The target is (2E)-enoyl-[ACP] glycyltransferase from an unclassified Candidatus Kentron, possibly just one domain of it.

Target sequence: MSMQNTQQNTNTPSPSSPPPRIHKGVKIDDSILERTLIPYKRKKTIYLKEAYAEYVINDPDSEPENTARYSVKGSFSIPESCYIDDTGHFNAVEFNICYNQLMYISFAYTIDKGLISAFDLSLEEYYHKQLSNVYITHLESHYKHVINPRNFHGVFKINKAKKRQGLIMVDTDIEFSDDGNGLAYGNVGVVIV

Starting minibinder: GISAEERMKRISRPVAQELLEALKKIIEEKKSGESSSDDEDTFTEEEIEILKNLLAQLLALIQ

The predicted pose of the binder on its target:
Amino acid sequence: MSMQNTQQNTNTPSPSSPPPRIHKGVKIDDSILERTLIPYKRKKTIYLKEAYAEYVINDPDSEPENTARYSVKGSFSIPESCYIDDTGHFNAVEFNICYNQLMYISFAYTIDKGLISAFDLSLEEYYHKQLSNVYITHLESHYKHVINPRNFHGVFKINKAKKRQGLIMVDTDIEFSDDGNGLAYGNVGVVIV
Amino acid sequence: GISAEERMKRISRPVAQELLEALKKIIEEKKSGESSSDDEDTFTEEEIEILKNLLAQLLALIQ
Repeated sequence: MSMQNTQQNTNTPSPSSPPPRIHKGVKIDDSILERTLIPYKRKKTIYLKEAYAEYVINDPDSEPENTARYSVKGSFSIPESCYIDDTGHFNAVEFNICYNQLMYISFAYTIDKGLISAFDLSLEEYYHKQLSNVYITHLESHYKHVINPRNFHGVFKINKAKKRQGLIMVDTDIEFSDDGNGLAYGNVGVVIV
Repeated sequence: GISAEERMKRISRPVAQELLEALKKIIEEKKSGESSSDDEDTFTEEEIEILKNLLAQLLALIQ
């Protein structure tokens, strides 16, 4: 068992039991955010402000590398709706835009760090493919409690990725939440051609 | 300039070609009974159907 010096004590539960095998987040470079999100800049719809990779530390010999051993947490702010007078809340349009931004960042980070074997392409190849070759093939979303659109977070996870003949199929989960009771979540299928 | 329709076709045509070529190879692999058909890296029948539907949509778009 590898020794982890990650002591995330937020201090409500007693530290008398060993902490979960979750490492503190590693900030994803601003250069990756900037390059990945350029297509949103002219439209003034960059809602993802920063992102972190949060690693779960497992036995290094336990499983194949087609499942992510990390999630990506993003911080979001939507100052106003991009398409309609402001509704005052986070809805399905905002869900899809923010999912796409966090998904694009997560794929770029995964590729840059070589974290999942199915993402066997260069970062330059990915950026060539990002706008024209990435397709959502299934989207399921649930809205439990109204999210504060001015300040919320997303957590993105790759559940499984497969590559065959240059095609990548990805199963992903997403959860959005705020500092109150705001909550939305979903499962999204993605193909990279 | 070119129309929005023609721009969309120019973007989509190479994607459709790549998907078609890859999907043909995947289907031939399954017909040949290669040992990798049950591997975790292979696509299931449901996943292949998703890819076929995507290809049909792209081909319709570029026609």

The site is mostly strand and loop, with a hydrophobic patch (Tyr135, Leu167, Met169, Val191, Val193) beside a polar, positively charged stretch (Lys160 to Gln165). The binder meets it with two helices and a connecting loop. Its residues run from 1 to 63, so every higher number here belongs to the target.

All structures and binding effects are computed estimates that only experiments could confirm. Each round makes substitutions in the parent, the best design so far.

## Round 1

Problem: What do Ala22 to His and Leu51 to Trp do?

Solution: Computed binding goes down. His22 adds a hydrogen bond to the Gln165 backbone, and Trp51 extends leucine's hydrophobic contacts to Ile168. However, Leu54 loses Val191, suggesting that the bulky ring disturbs neighbouring packing.

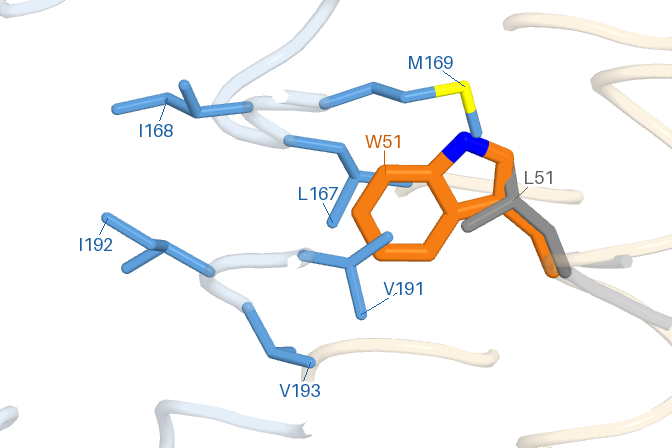
Leu51 to Trp near Leu167, Met169 and Val191, with the old side chain gray, the new orange and target residues blue. Here and below, any dashes link polar atoms that lie close in one sampled model; the text goes by what most predictions agree on, which may be fewer bonds.

## Round 2

Problem: What if the loop takes Glu40 to Asp and Asp41 to Glu?

Solution: The predicted effect is neutral. Asp40 gains a salt bridge to Lys160 while position 41 loses its hydrogen bond to Asn66, perhaps an even trade. The parent stays.

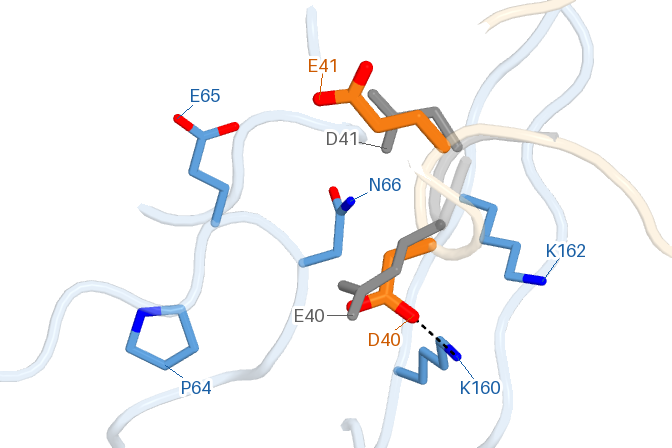
Glu40 to Asp and Asp41 to Glu near Asn66 and Lys160.

## Round 3

Problem: How do Val15 to Ala, Glu29 to Ile, Glu40 to Tyr and Phe43 to Tyr fare?

Solution: Computed binding drops sharply. Ala15 no longer reaches Ser132 or Val193, and nonpolar Ile29 forfeits the Arg164 salt bridge and Gln165 hydrogen bond. These losses probably outweigh Tyr43's new hydrogen bonds to the target backbone.

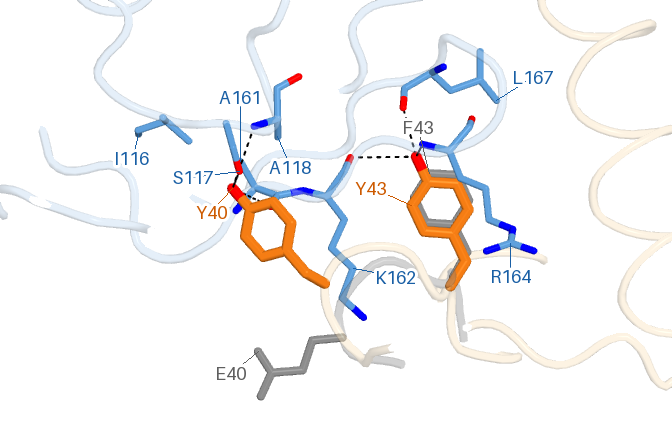
Phe43 to Tyr and Glu40 to Tyr near Ser117, Lys162 and Arg164.

## Round 4

Problem: What about Val15 to Arg, Leu19 to Phe, Glu29 to Gln and Leu58 to Val?

Solution: The predicted effect is strongly negative, and the binder cannot be placed reliably. Plausible causes include putting a charge where Val15 meets Tyr135 and Val193, and neutralising Arg164's partner.

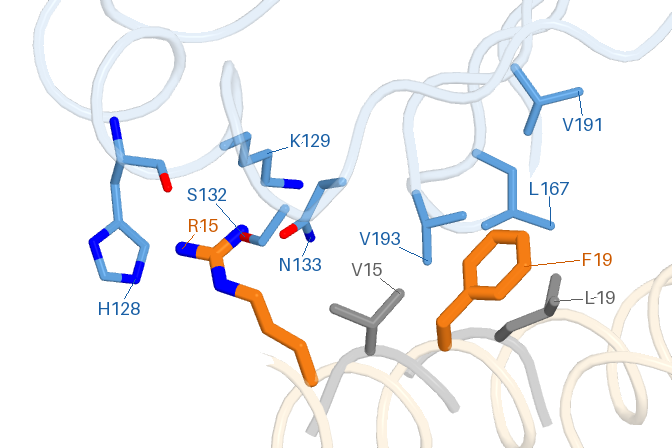
Val15 to Arg and Leu19 to Phe, overlaid on the parent's pose near Ser132, Leu167 and Val193.

## Round 5

Problem: What follows from Asp41 to Asn with Phe43 to Tyr?

Solution: Computed binding holds level, and the parent remains. Asn41 trades Asn66 for the Lys163 backbone, while Tyr43's hydroxyl allows backbone hydrogen bonds as its Leu167 packing goes. Tyr43 therefore seems an unlikely culprit in round 3.

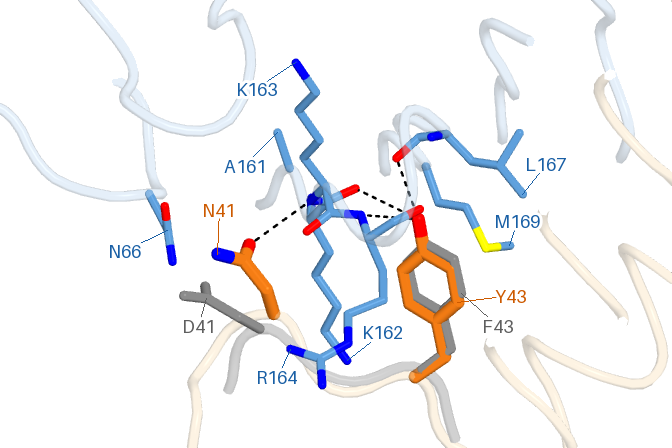
Phe43 to Tyr and Asp41 to Asn near Lys162, Lys163 and Arg164.

## Round 6

Problem: What comes of Leu19 to Gly, Glu40 to Ser, Glu47 to Ala and Leu51 to Arg?

Solution: Computed binding falls steeply, leaving the pose uncertain. Gly19 has no side chain for Leu167, Ala47 cannot pair with Lys162, and Arg51 brings charge to the hydrophobic patch. Any could contribute.

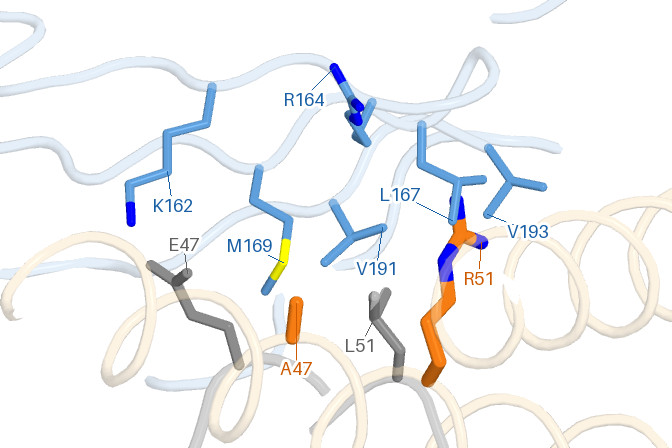
Leu51 to Arg and Glu47 to Ala, overlaid on the parent's pose near Lys162 and Met169.

## Round 7

Problem: How does the second helix respond to Ile50 to Phe and Leu51 to Asp?

Solution: The predicted effect is heavily negative, with no dependable pose. Both original residues rest on Met169. Burying aspartate there is probably costly, though the larger Phe50 may share the blame.

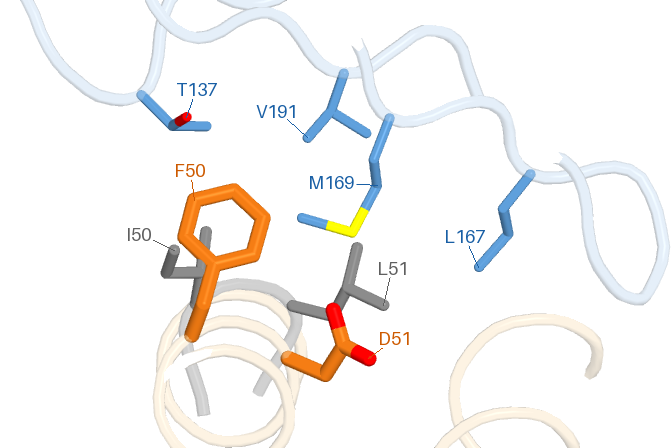
Ile50 to Phe and Leu51 to Asp, overlaid on the parent's pose near Thr137, Met169 and Val191.

## Round 8

Problem: What do Ser12 to Leu, Glu18 to Lys, Ile27 to Val and Asp41 to Asn bring?

Solution: Computed binding goes up, making this the new parent. Lys18 now lies against Val193, despite the like charge of nearby Lys129, and Asn41 swaps Asn66 for a hydrogen bond to the Lys163 backbone. Leu12 only grazes Tyr135, and Val27 makes no lasting contact. No single substitution can claim the gain.

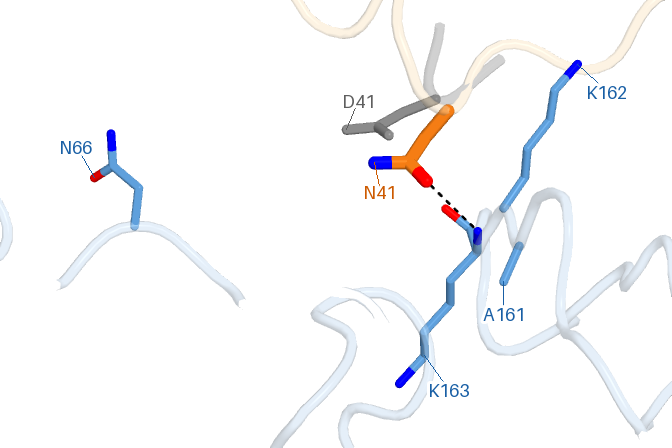
Asp41 to Asn near Asn66 and Lys163.

## Round 9

Problem: What happens with Thr42 to Tyr and Glu47 to Asp?

Solution: The predicted effect is positive, and both carry forward. Tyr42 keeps its backbone hydrogen bond to Lys162, and the shorter Asp47 keeps its salt bridge to that lysine. Asn41 gains contacts with Asn66 and Lys162, so the loop may sit better.

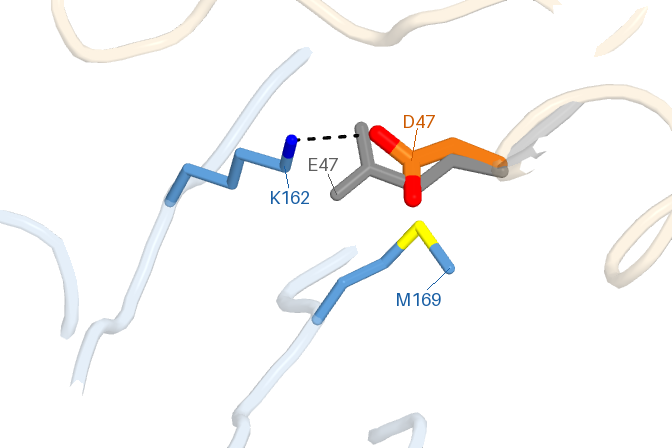
Glu47 to Asp near Lys162 and Met169.

## Round 10

Problem: Where do Lys18 to Tyr, Leu19 to Ile, Asp39 to Tyr and Asp47 to Leu lead?

Solution: Computed binding goes far down, and the placement becomes unclear. The parent's Asp39 pairs with Arg164 and its Asp47 with Lys162, so removing both charges is a likely cause.

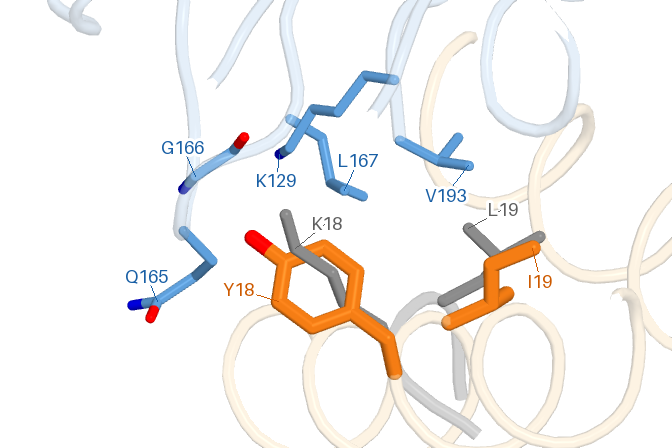
Lys18 to Tyr and Leu19 to Ile near Lys129, Leu167 and Val193.

## Round 11

Problem: Do Leu23 to Ile and Glu40 to Pro matter?

Solution: Computed binding is essentially unchanged, so neither is kept. Position 23 stays off the interface, and position 40 moves its backbone hydrogen bond from Lys160 to Asn66.

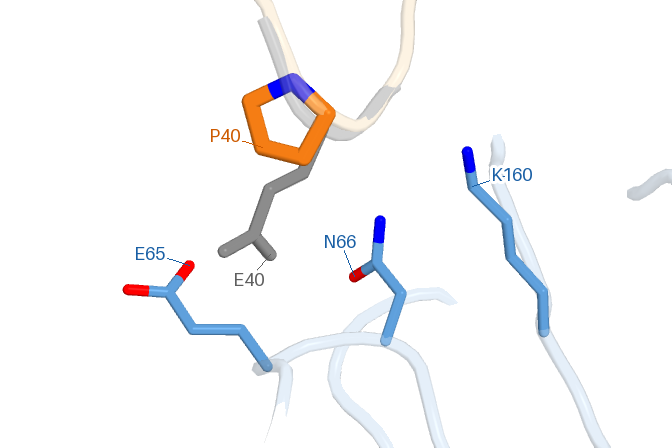
Glu40 to Pro near Asn66 and Lys160.

## Round 12

Problem: How about Val15 to Phe, Glu29 to Asp, Thr44 to Val and Leu51 to Ile?

Solution: The predicted effect is very negative. Phe15 leaves Tyr135 for Ser132 and Asn133, and Ile51 loses Val191. Asp29 keeps its charge but seems too short to bond with Arg164 and Gln165.

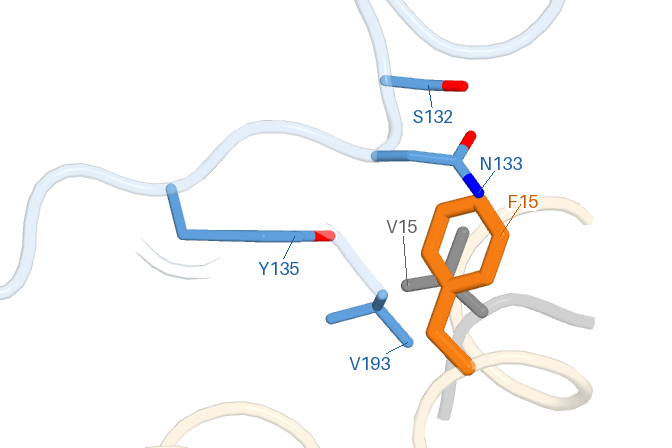
Val15 to Phe near Ser132, Asn133 and Tyr135.

## Round 13

Problem: What results from Lys18 to Leu, Ala22 to Leu, Glu40 to Thr and Ile50 to Arg?

Solution: Computed binding declines sharply. Arg50 abandons Thr137 and Met169 for His138, plausibly because its charge suits the patch poorly. Leu22 and the unchanged Glu29 both lose Gln165, and Thr40 loses the hydrogen bond to Lys160.

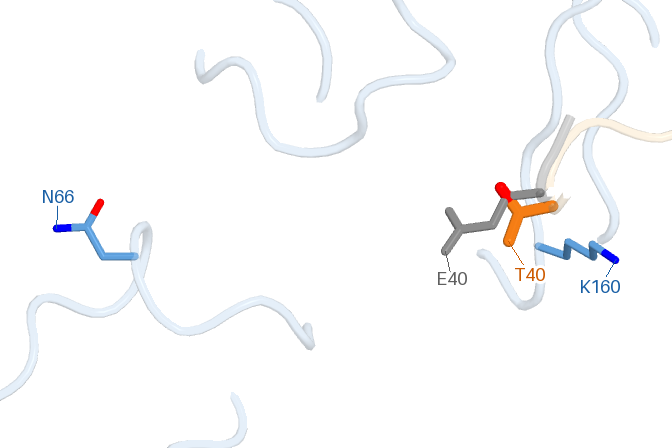
Glu40 to Thr near Asn66 and Lys160.

## Round 14

Problem: What is the effect of Lys25 to Phe, Ile26 to Leu, Glu29 to Phe and Leu58 to Arg?

Solution: Computed binding goes down a long way. Phe25 adds packing on Arg164, but Phe29 cannot replace glutamate's polar bonds, and Leu26 loses Gln165. Arg58 still meets Tyr135, while neighbouring Leu54 slips off it.

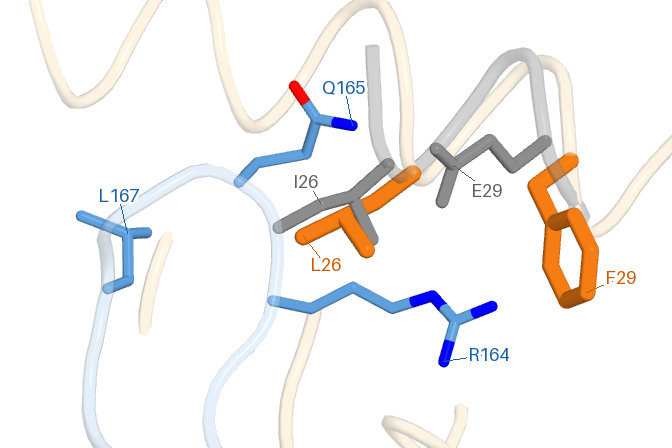
Ile26 to Leu and Glu29 to Phe near Arg164 and Gln165.

## Round 15

Problem: How do Ile26 to Lys, Ser35 to Gly, Glu40 to Lys and Ile50 to Leu play out?

Solution: The predicted effect is strongly negative, and no trustworthy pose emerges. The new lysines replace residues touching Arg164 and Lys160, so charge repulsion is a reasonable suspect.

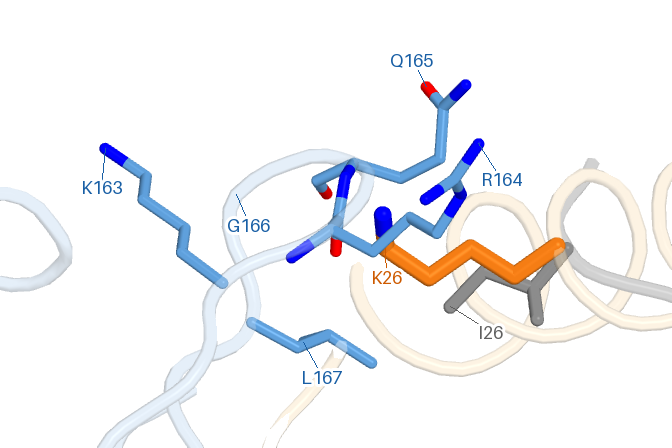
Ile26 to Lys, overlaid on the parent's pose near Arg164 and Gln165.

## Round 16

Problem: What if Ala22 to Gly accompanies Glu40 to Pro?

Solution: The predicted effect is negligible, and the parent stands. Pro40's backbone again bonds to Asn66. Gly22 keeps little contact with Gln165 and Leu167, suggesting that alanine's methyl group contributes little.

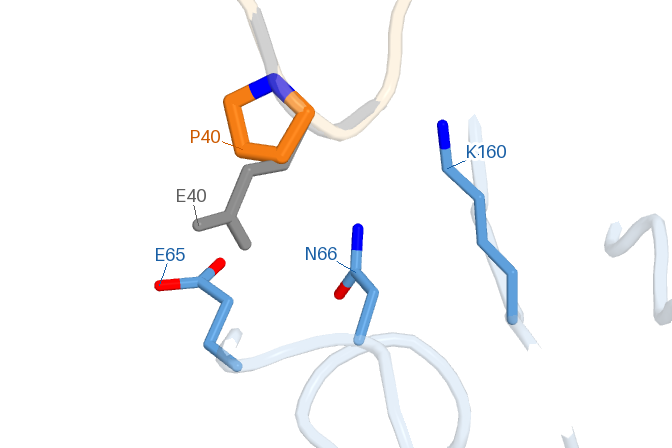
Glu40 to Pro beside Glu65, Asn66 and Lys160.

## Round 17

Problem: What do Val15 to Trp, Asp39 to Glu, Phe43 to Asp and Leu54 to Ile produce?

Solution: Computed binding plunges, with the pose unresolved. Phe43's ring spans Lys162 to Arg164 as well as Leu167 and Met169, a surface aspartate is unlikely to cover. Trp15 may also crowd Tyr135.

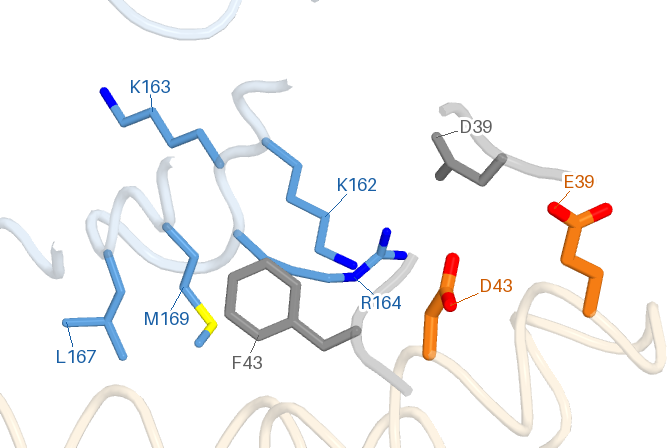
Phe43 to Asp and Asp39 to Glu, overlaid on the parent's pose near Arg164, Leu167 and Met169.

## Round 18

Problem: What follows Val15 to Ile, Asp39 to Val, Tyr42 to His and Asp47 to Tyr?

Solution: The predicted effect is markedly negative. Ile15 adds contacts with Ser132 and Asn133, but the salt bridges from positions 39 and 47 vanish. Asn41 and His42 also lose hydrogen bonds, suggesting a loosened loop.

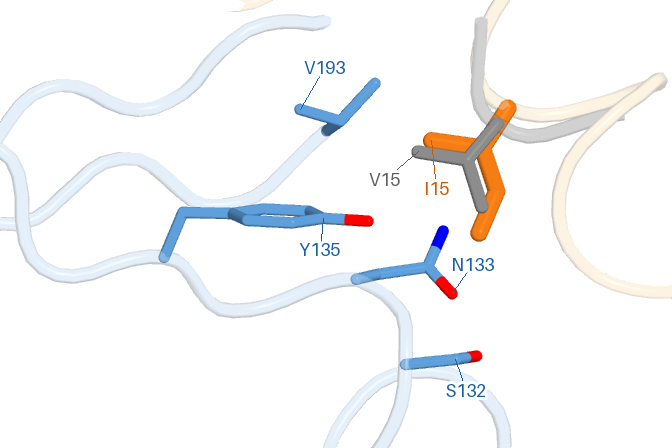
Val15 to Ile near Ser132, Asn133 and Tyr135.

## What the target wants

The best design comes from round 9 and has a confidently predicted interface. It carries Leu12, Lys18, Val27, Asn41, Tyr42 and Asp47.

Final sequence: GISAEERMKRILRPVAQKLLEALKKIVEEKKSGESSSDDENYFTEEDIEILKNLLAQLLALIQ

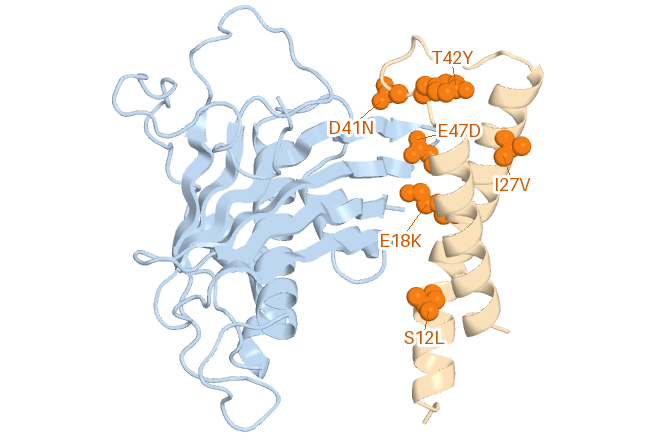
The final complex, with the target pale blue, the binder pale orange and side chains changed from the start as orange spheres.

Substitutions always came in groups, so individual preferences are inferences. The predictions favor aliphatic residues over the hydrophobic patch (Val15, Leu19, Ile50, Leu51, Leu54, Leu58), with Ile26 against Arg164 and Gln165 and an aromatic ring at 43. They also favor acids facing the positive stretch: Glu29 and Asp39 for Arg164, and Asp or Glu at 47 for Lys162. Asn41 and the backbone of Tyr42 appear to hold the loop in place, while positions 22, 23 and 40 accept some variation.

The predictions weigh against putting charge into the patch, resizing Val15 or Leu51, shortening Glu29, removing the paired acids, or placing lysines against the positive stretch.